# Mutations in a minibinder against an Archaeoglobaceae PIN domain protein

The target is a putative nucleic acid-binding protein from Archaeoglobaceae that contains a PIN domain.

Target sequence: MSRVLIDSSLLIEYFKGNPKAVEIFENLKTSPVALLINPIVFSEVSYLFLRYSTKKSRFDFTPEVVKSSKIETLFVLLNSFGILDLTKEIVILAENIMVKYGLLPNDALILATCKFYGIKYLISLDGDFKEPCVKEGIELIESAEKLKLIE

Starting binder sequence: NENKERLRKLQKIVEKYFKNDEAYKMLMKEIKKYKKELKDDDDDDDDDDDDEIDESSVNILEFVVARLLQ

Predicted complex (target, then binder):
Amino acid sequence: MSRVLIDSSLLIEYFKGNPKAVEIFENLKTSPVALLINPIVFSEVSYLFLRYSTKKSRFDFTPEVVKSSKIETLFVLLNSFGILDLTKEIVILAENIMVKYGLLPNDALILATCKFYGIKYLISLDGDFKEPCVKEGIELIESAEKLKLIE
Amino acid sequence: NENKERLRKLQKIVEKYFKNDEAYKMLMKEIKKYKKELKDDDDDDDDDDDDEIDESSVNILEFVVARLLQ
């Protein structure tokens, strides 16, 4: 079974109703692949979900706002994925990725997770992954059409 | 109302196939929460953004159940 890492941009655009993200998720419903995230994706998606679902800025986030948010629905989704650990080796890989490609830290940690676990497929709508994925031998899936490339 | 039927269908699937699964508690809790919210939205109150969030939430729950049925 092929393993696929899901980037935060896909999940965020799905919540926004972006047709491109929606089409990808419709195909993933029945796709025979393992869907994976890491703690960086969890952290980014949870924060942005709070922003969009509550319509508040970070200055307005109280414990009561967080508790009354629909965040538990997000956790149902995220817990349906496999969650990969970050390791010291992933941090070292991410440092090298940042120096080599100029990726921001969270993107570098996401790509480093793919490299460390031998995951050949990344689903993302972030164009910053294009050249790094080509050069690191990781297939960037940015459309439902490209899901057909997964073996 | 369409979303009510989608949630009723999901509830039946979860009850039939996942009753003994750890996912059951989380899924059933969320399904029941949104069924209650849709009943409250039948009031003739102001429209608000909760309807769009409820649609997205139903989409999420359908996705999770579809993945679990694999």

All structures and binding effects are computational predictions, not experimental measurements.

## Y34Q and R67M

In mutant Y34Q/R67M, predicted binding is greatly diminished relative to the starting design, which is retained. Originally, binder Y34 hydrogen-bonds to target T73, and binder R67 to the target backbone at L28, S31 and V33. Methionine cannot donate arginine's hydrogen bonds, a plausible cost, but the variant has no reliable pose to inspect.

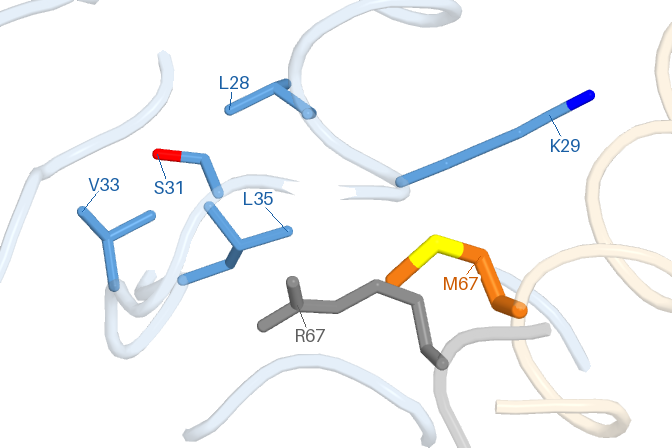
R67M near target L28, S31 and V33, with the old side chain gray, the new one orange and target residues blue. Only one of the repeated predictions is pictured each time, with dashes for its possible hydrogen bonds; the text follows the consensus of the predictions, so the two can differ.

## K33R and K35L

With K33R and K35L in place, predicted binding is stronger than for the starting design, and both are carried forward. In binder helix 2, residue 33 only grazes target K70 and T73 before and after, and residue 35 never makes a lasting contact. The contacts do not explain the gain.

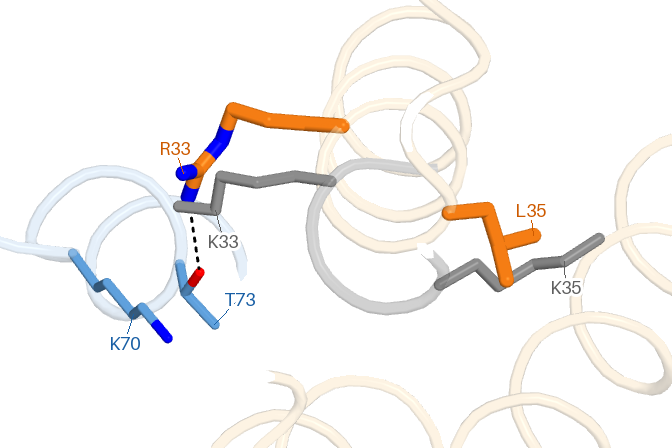
K33R and K35L, shown with target K70 and T73.

## K29N and F63L

K29N with F63L makes predicted binding much weaker, and neither is kept. Binder N29 loses the salt bridge to target E72. In helix 3, binder F63 lies against target F25, L28, K29 and L77, whereas leucine meets Y14, F25 and L77. The pose shifts and helix 2 sheds further contacts, suggesting that the ring, the salt bridge or both hold the binder in register.

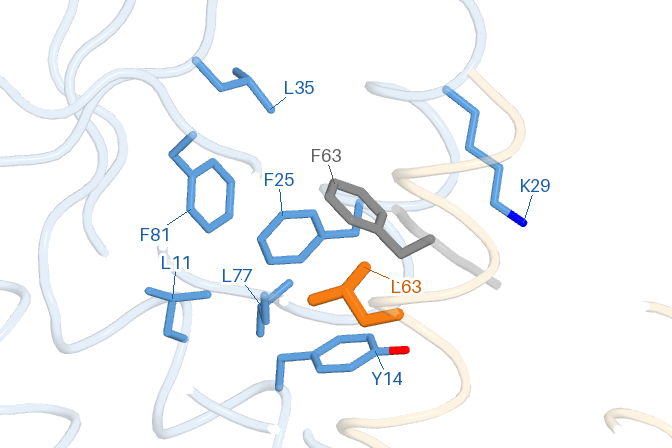
F63L among target Y14, F25, K29 and L77.

## D54M and F63V

For the D54M/F63V variant, the predicted result is a large loss relative to the best design so far, which stands. No dependable pose emerges. Binder D54 hardly reaches target K70, so the likelier cause is replacing the well-embedded ring of binder F63 with a short valine.

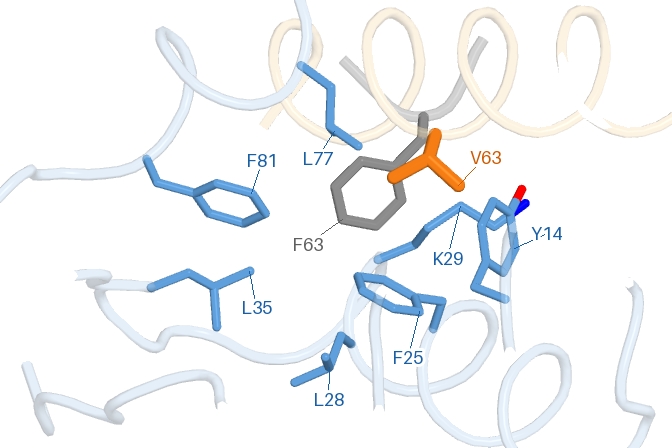
F63V among target F25, L28, K29 and L77.

## M26W, D54Y, S57N and R67V

In mutant M26W/D54Y/S57N/R67V, predicted binding is sharply diminished, and the set is discarded. The binder cannot be placed with confidence. Valine cannot form the hydrogen bonds of binder R67, and tryptophan may fit poorly where binder M26 meets target F75 and V76.

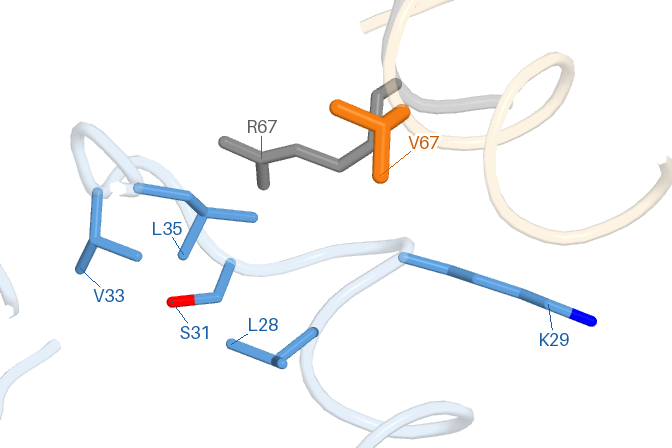
R67V beside target L28, S31 and V33.

## M26Y, D54Y, S56L and S57L

With M26Y, D54Y, S56L and S57L in place, predicted binding is stronger than for the best design so far, and all four are carried forward. Small polar residues of helix 3 that made little or no contact give way to side chains that reach the target. Binder L56 nestles against target Y14, F15 and Y52, binder L57 against target K70 and T73, and binder Y54 against target K70. Burying these aromatic rings and the lysine's hydrocarbon stem probably helps, though no mutation is isolated. Binder Y26 gives up methionine's packing and only skims target V76.

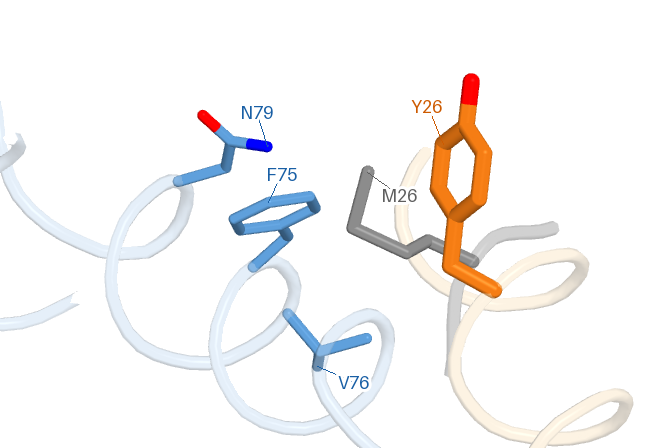
M26Y near target F75, V76 and N79.

## N20K, I53F, N59D and A66V

N20K, I53F, N59D and A66V make essentially no difference to predicted binding and are not adopted. Binder F53 adds target F49 and S53 to isoleucine's contact with target K70, but binder Y54 leaves that lysine, so gains and losses may cancel. Contacts at the other mutated positions are unchanged.

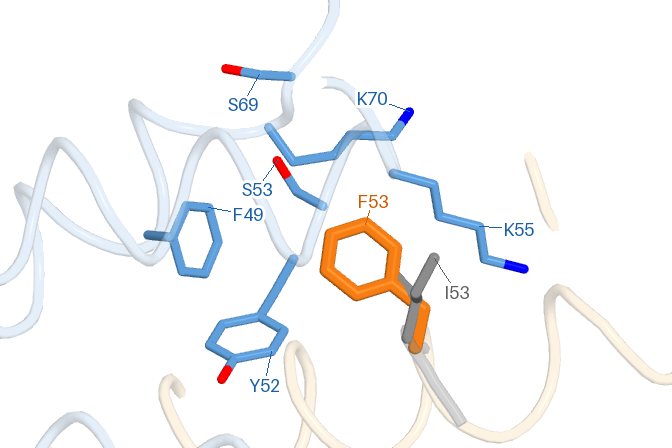
I53F near target F49, S53 and K70.

## Y17F and I53F

For the Y17F/I53F variant, the prediction is parity with the best design so far, which is retained. Binder position 17, in helix 1, stays off the interface. Binder F53 reaches target F49, Y52, S53 and K70, and binder Y54 again loses its contact, suggesting that the neighboring rings compete for space.

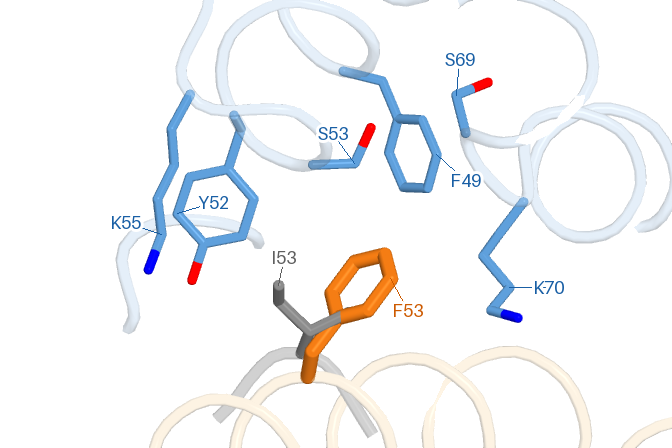
I53F beside target F49, Y52, S53 and K70.

## E30D, Y34H, F63M and R67V

In mutant E30D/Y34H/F63M/R67V, predicted binding is greatly diminished, and nothing is kept. The mutations alter both the helix 2 residues that hydrogen-bond to target T73 and the helix 3 residues that engage target L28, K29 and L35. Without a trustworthy pose, their effects cannot be traced.

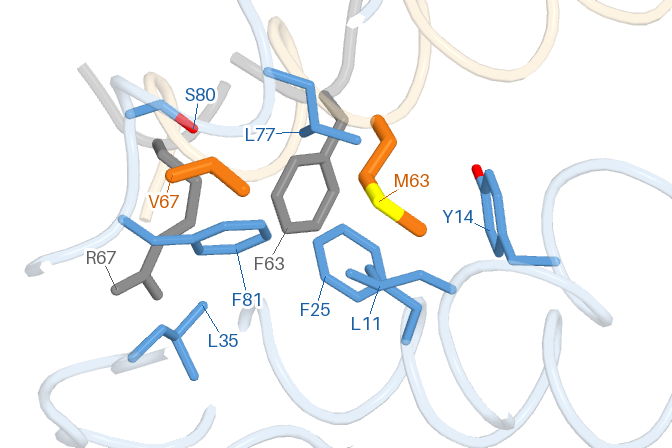
F63M and R67V with target F25, L35 and L77.

## F63S and R67Q

With F63S and R67Q in place, predicted binding is far weaker than for the best design so far, and both are dropped. The pose is uncertain. Serine presumably leaves the hydrophobic patch around target F25 and L77 uncovered, while glutamine lacks arginine's reach toward the target backbone.

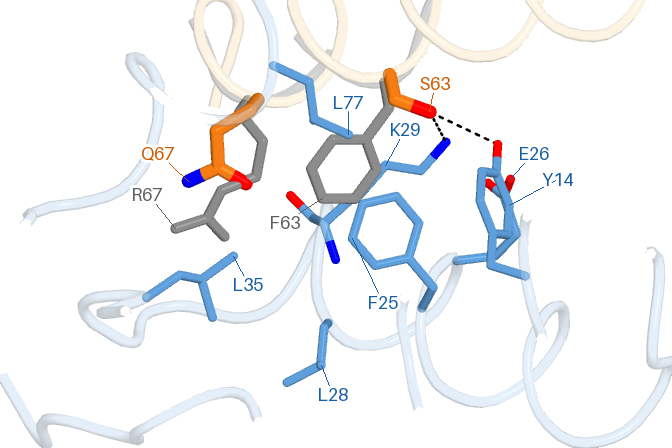
F63S and R67Q with target F25, L28, K29 and L77.

## Y26V, E30P, R33K and R67L

Y26V, E30P, R33K and R67L together make predicted binding weaker and are not kept. Binder P30 loses glutamate's hydrogen bonds to target T73 and may distort helix 2, while binder K33 no longer holds target K70. Binder L67 still touches target L35 but forfeits the backbone hydrogen bonds. New packing of binder V26 against target V76 may partly compensate.

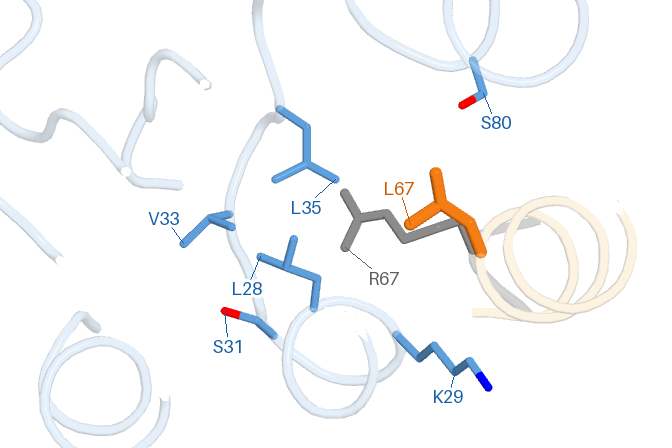
R67L near target L28, S31, V33 and L35.

## Y26F, E52P, Y54S and L61F

For the Y26F/E52P/Y54S/L61F variant, the predicted result is a large loss, so the best design so far stands. Binder F26 and F61 both gain packing against target V76, but binder S54 loses target K70, binder E30 its hydrogen bonds to target T73, and binder K29 its salt bridge. Extra bulk at binder position 61 may displace helix 2, and proline may strain helix 3.

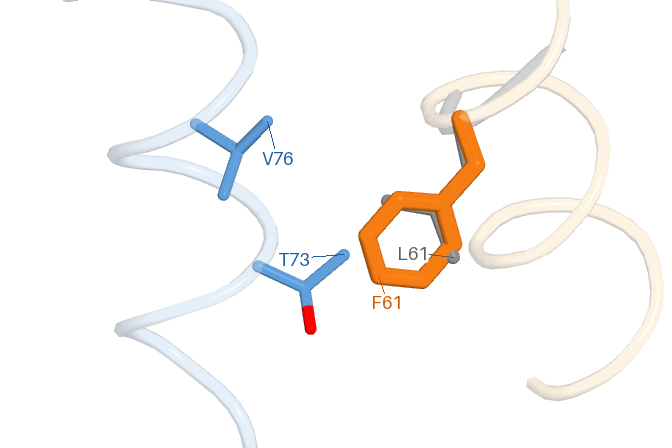
L61F beside target T73 and V76.

## L10A, Y26E, L56I and L57S

In mutant L10A/Y26E/L56I/L57S, predicted binding is diminished, and the set is rejected. Binder I56 keeps target F15 and Y52 but loses Y14, and binder S57 retains only a glancing contact with target T73. This fits a role for the two leucines, although binder E26 also brings a like charge near target E72. Binder position 10 remains out of contact.

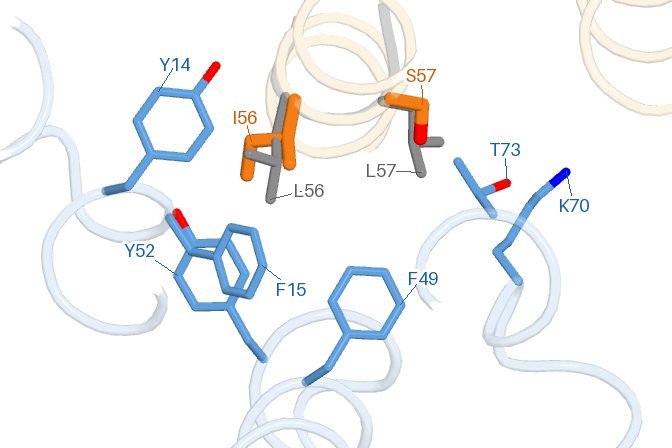
L56I and L57S with target Y14, F15, Y52, K70 and T73.

## E37R, L56Q, F63V and A66E

With E37R, L56Q, F63V and A66E in place, predicted binding is much weaker than for the best design so far, and none is retained. Binder V63 loses target L28, L35 and L77, probably leaving the patch underfilled. Binder Q56 loses target Y52 while gaining a hydrogen bond to the target F15 backbone, and binder R37 may repel target K70. Binder E66, like alanine, rests on target K29.

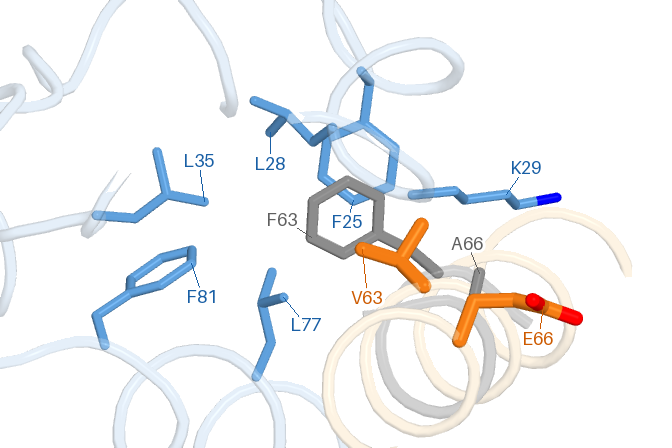
F63V and A66E with target F25, L28, K29, L35 and L77.

## L57E, F63Y, V64M and R67M

L57E, F63Y, V64M and R67M make predicted binding far weaker and are discarded. No pose is well defined. Besides the loss of arginine's hydrogen-bond donors, polar groups at binder positions 57 and 63 may be costly to bury, and methionine may crowd the place of binder V64 against target V76, L77 and S80.

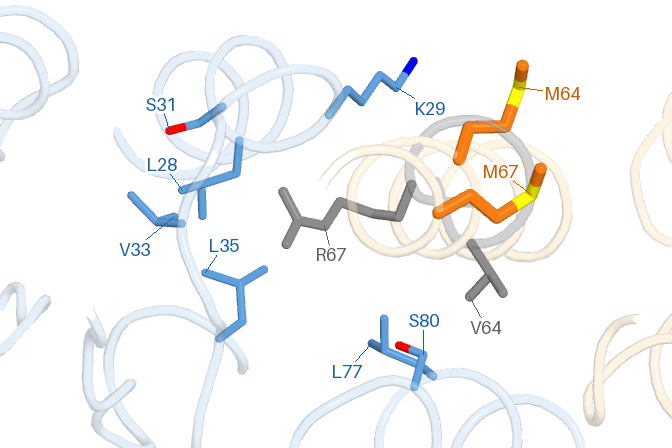
R67M and V64M, with the variant overlaid on the earlier design's pose, near target L28, S31, V33, L77 and S80.

## E30N, I53E, L61V and R67K

For the E30N/I53E/L61V/R67K variant, a large loss is predicted, and the best design so far is unchanged. Binder K67 hydrogen-bonds to the target backbone at L28 and S31 but misses V33, suggesting that charge alone cannot replace arginine's branched head. Binder V61 no longer reaches target T73, where binder N30 keeps a hydrogen bond but loses its packing. A new salt bridge from binder E53 to target K70 does not rescue the set.

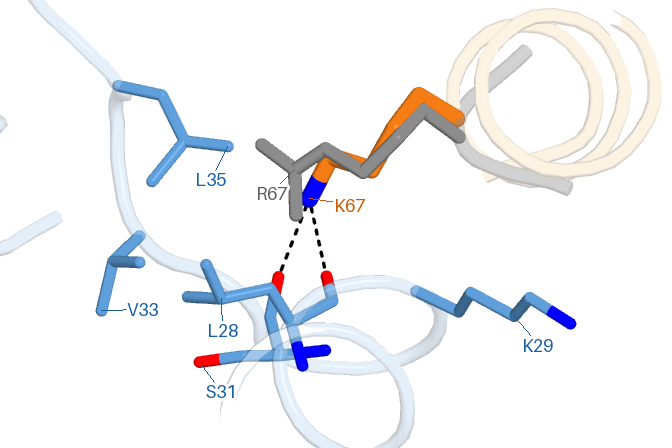
R67K beside target L28, S31 and V33.

## Y34N and L57D

In mutant Y34N/L57D, predicted binding is severely diminished, and neither mutation is kept. Binder Y34 and L57 both lie against target K70 and T73. Their replacements trade packing against that lysine for a hydrogen bond and a salt bridge, respectively, and binder N34 loses target T73. Nonpolar coverage seems to matter more here than polar pairing, which must compete with water.

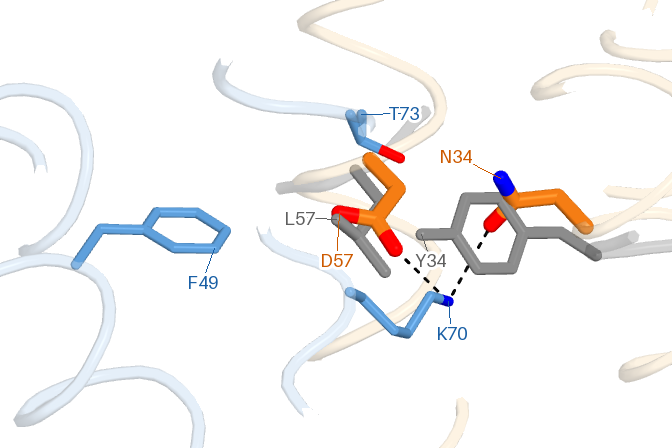
L57D and Y34N with target F49, K70 and T73.

## E30A, L57I, L61I and Q70D

With E30A, L57I, L61I and Q70D in place, predicted binding is far weaker than for the best design so far, which stands. Binder A30 and I61 scarcely reach target T73, and glutamate's hydrogen bonds to it disappear. The binder's terminal D70 loses glutamine's bond to the target S31 backbone. Binder I57 keeps leucine's partners, so the other mutations are likelier causes.

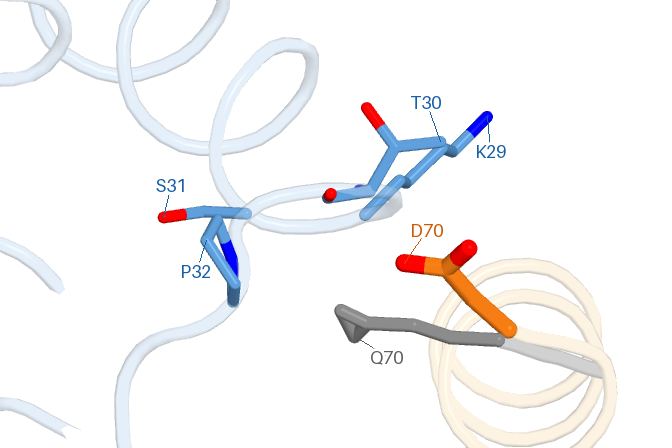
Q70D near target K29, T30, S31 and P32.

## D49Y, Y54Q, N59A and R67L

D49Y, Y54Q, N59A and R67L make predicted binding much weaker and are not adopted. Binder Y49 adds packing and backbone hydrogen bonds at target S53 and T54, and binder position 59 stays marginal. However, binder Q54 loses target K70, and binder L67 retains only target L35. The loss of arginine's hydrogen bonds plausibly helps outweigh the new contacts.

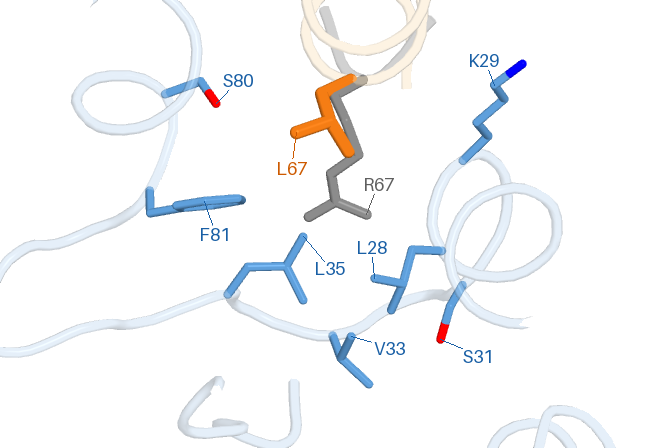
R67L with target L28, S31, V33 and L35.

## The final design and what the predictions favor

The best design overall carries M26Y, K33R, K35L, D54Y, S56L and S57L. It is predicted to bind far better than the starting design, with a confidently modelled interface.

Final binder sequence: NENKERLRKLQKIVEKYFKNDEAYKYLMKEIKRYLKELKDDDDDDDDDDDDEIYELLVNILEFVVARLLQ

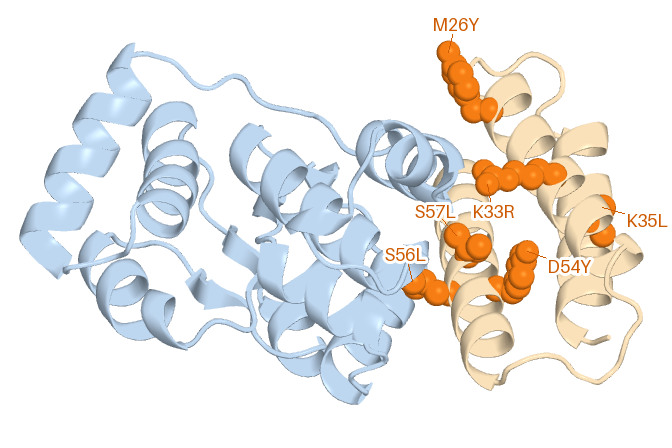
The whole final complex, with the target pale blue, the binder pale orange and side chains that differ from the start as orange spheres.

The predictions favor phenylalanine at binder position 63, covering target F25, L28, L35 and L77, and arginine at binder position 67, hydrogen-bonding to the target backbone at L28, S31 and V33. Every variant replacing either fares worse, although neither is ever changed alone.

Along the rest of helix 3, they favor nonpolar packing: binder L56 against target Y14, F15 and Y52, binder L57 against target K70 and T73, and binder I60, L61 and V64 along the target helix bearing T73, V76 and L77. From helix 2, they favor hydrogen bonds from binder E30 and Y34 to target T73, and a salt bridge from binder K29 to target E72.

They disfavor shrinking these hydrophobic side chains or making them polar, exchanging packing around target K70 for charge pairing, and placing proline in the interface helices. Added aromatic contacts at binder positions 49 and 53 bring no net predicted gain in the combinations tried.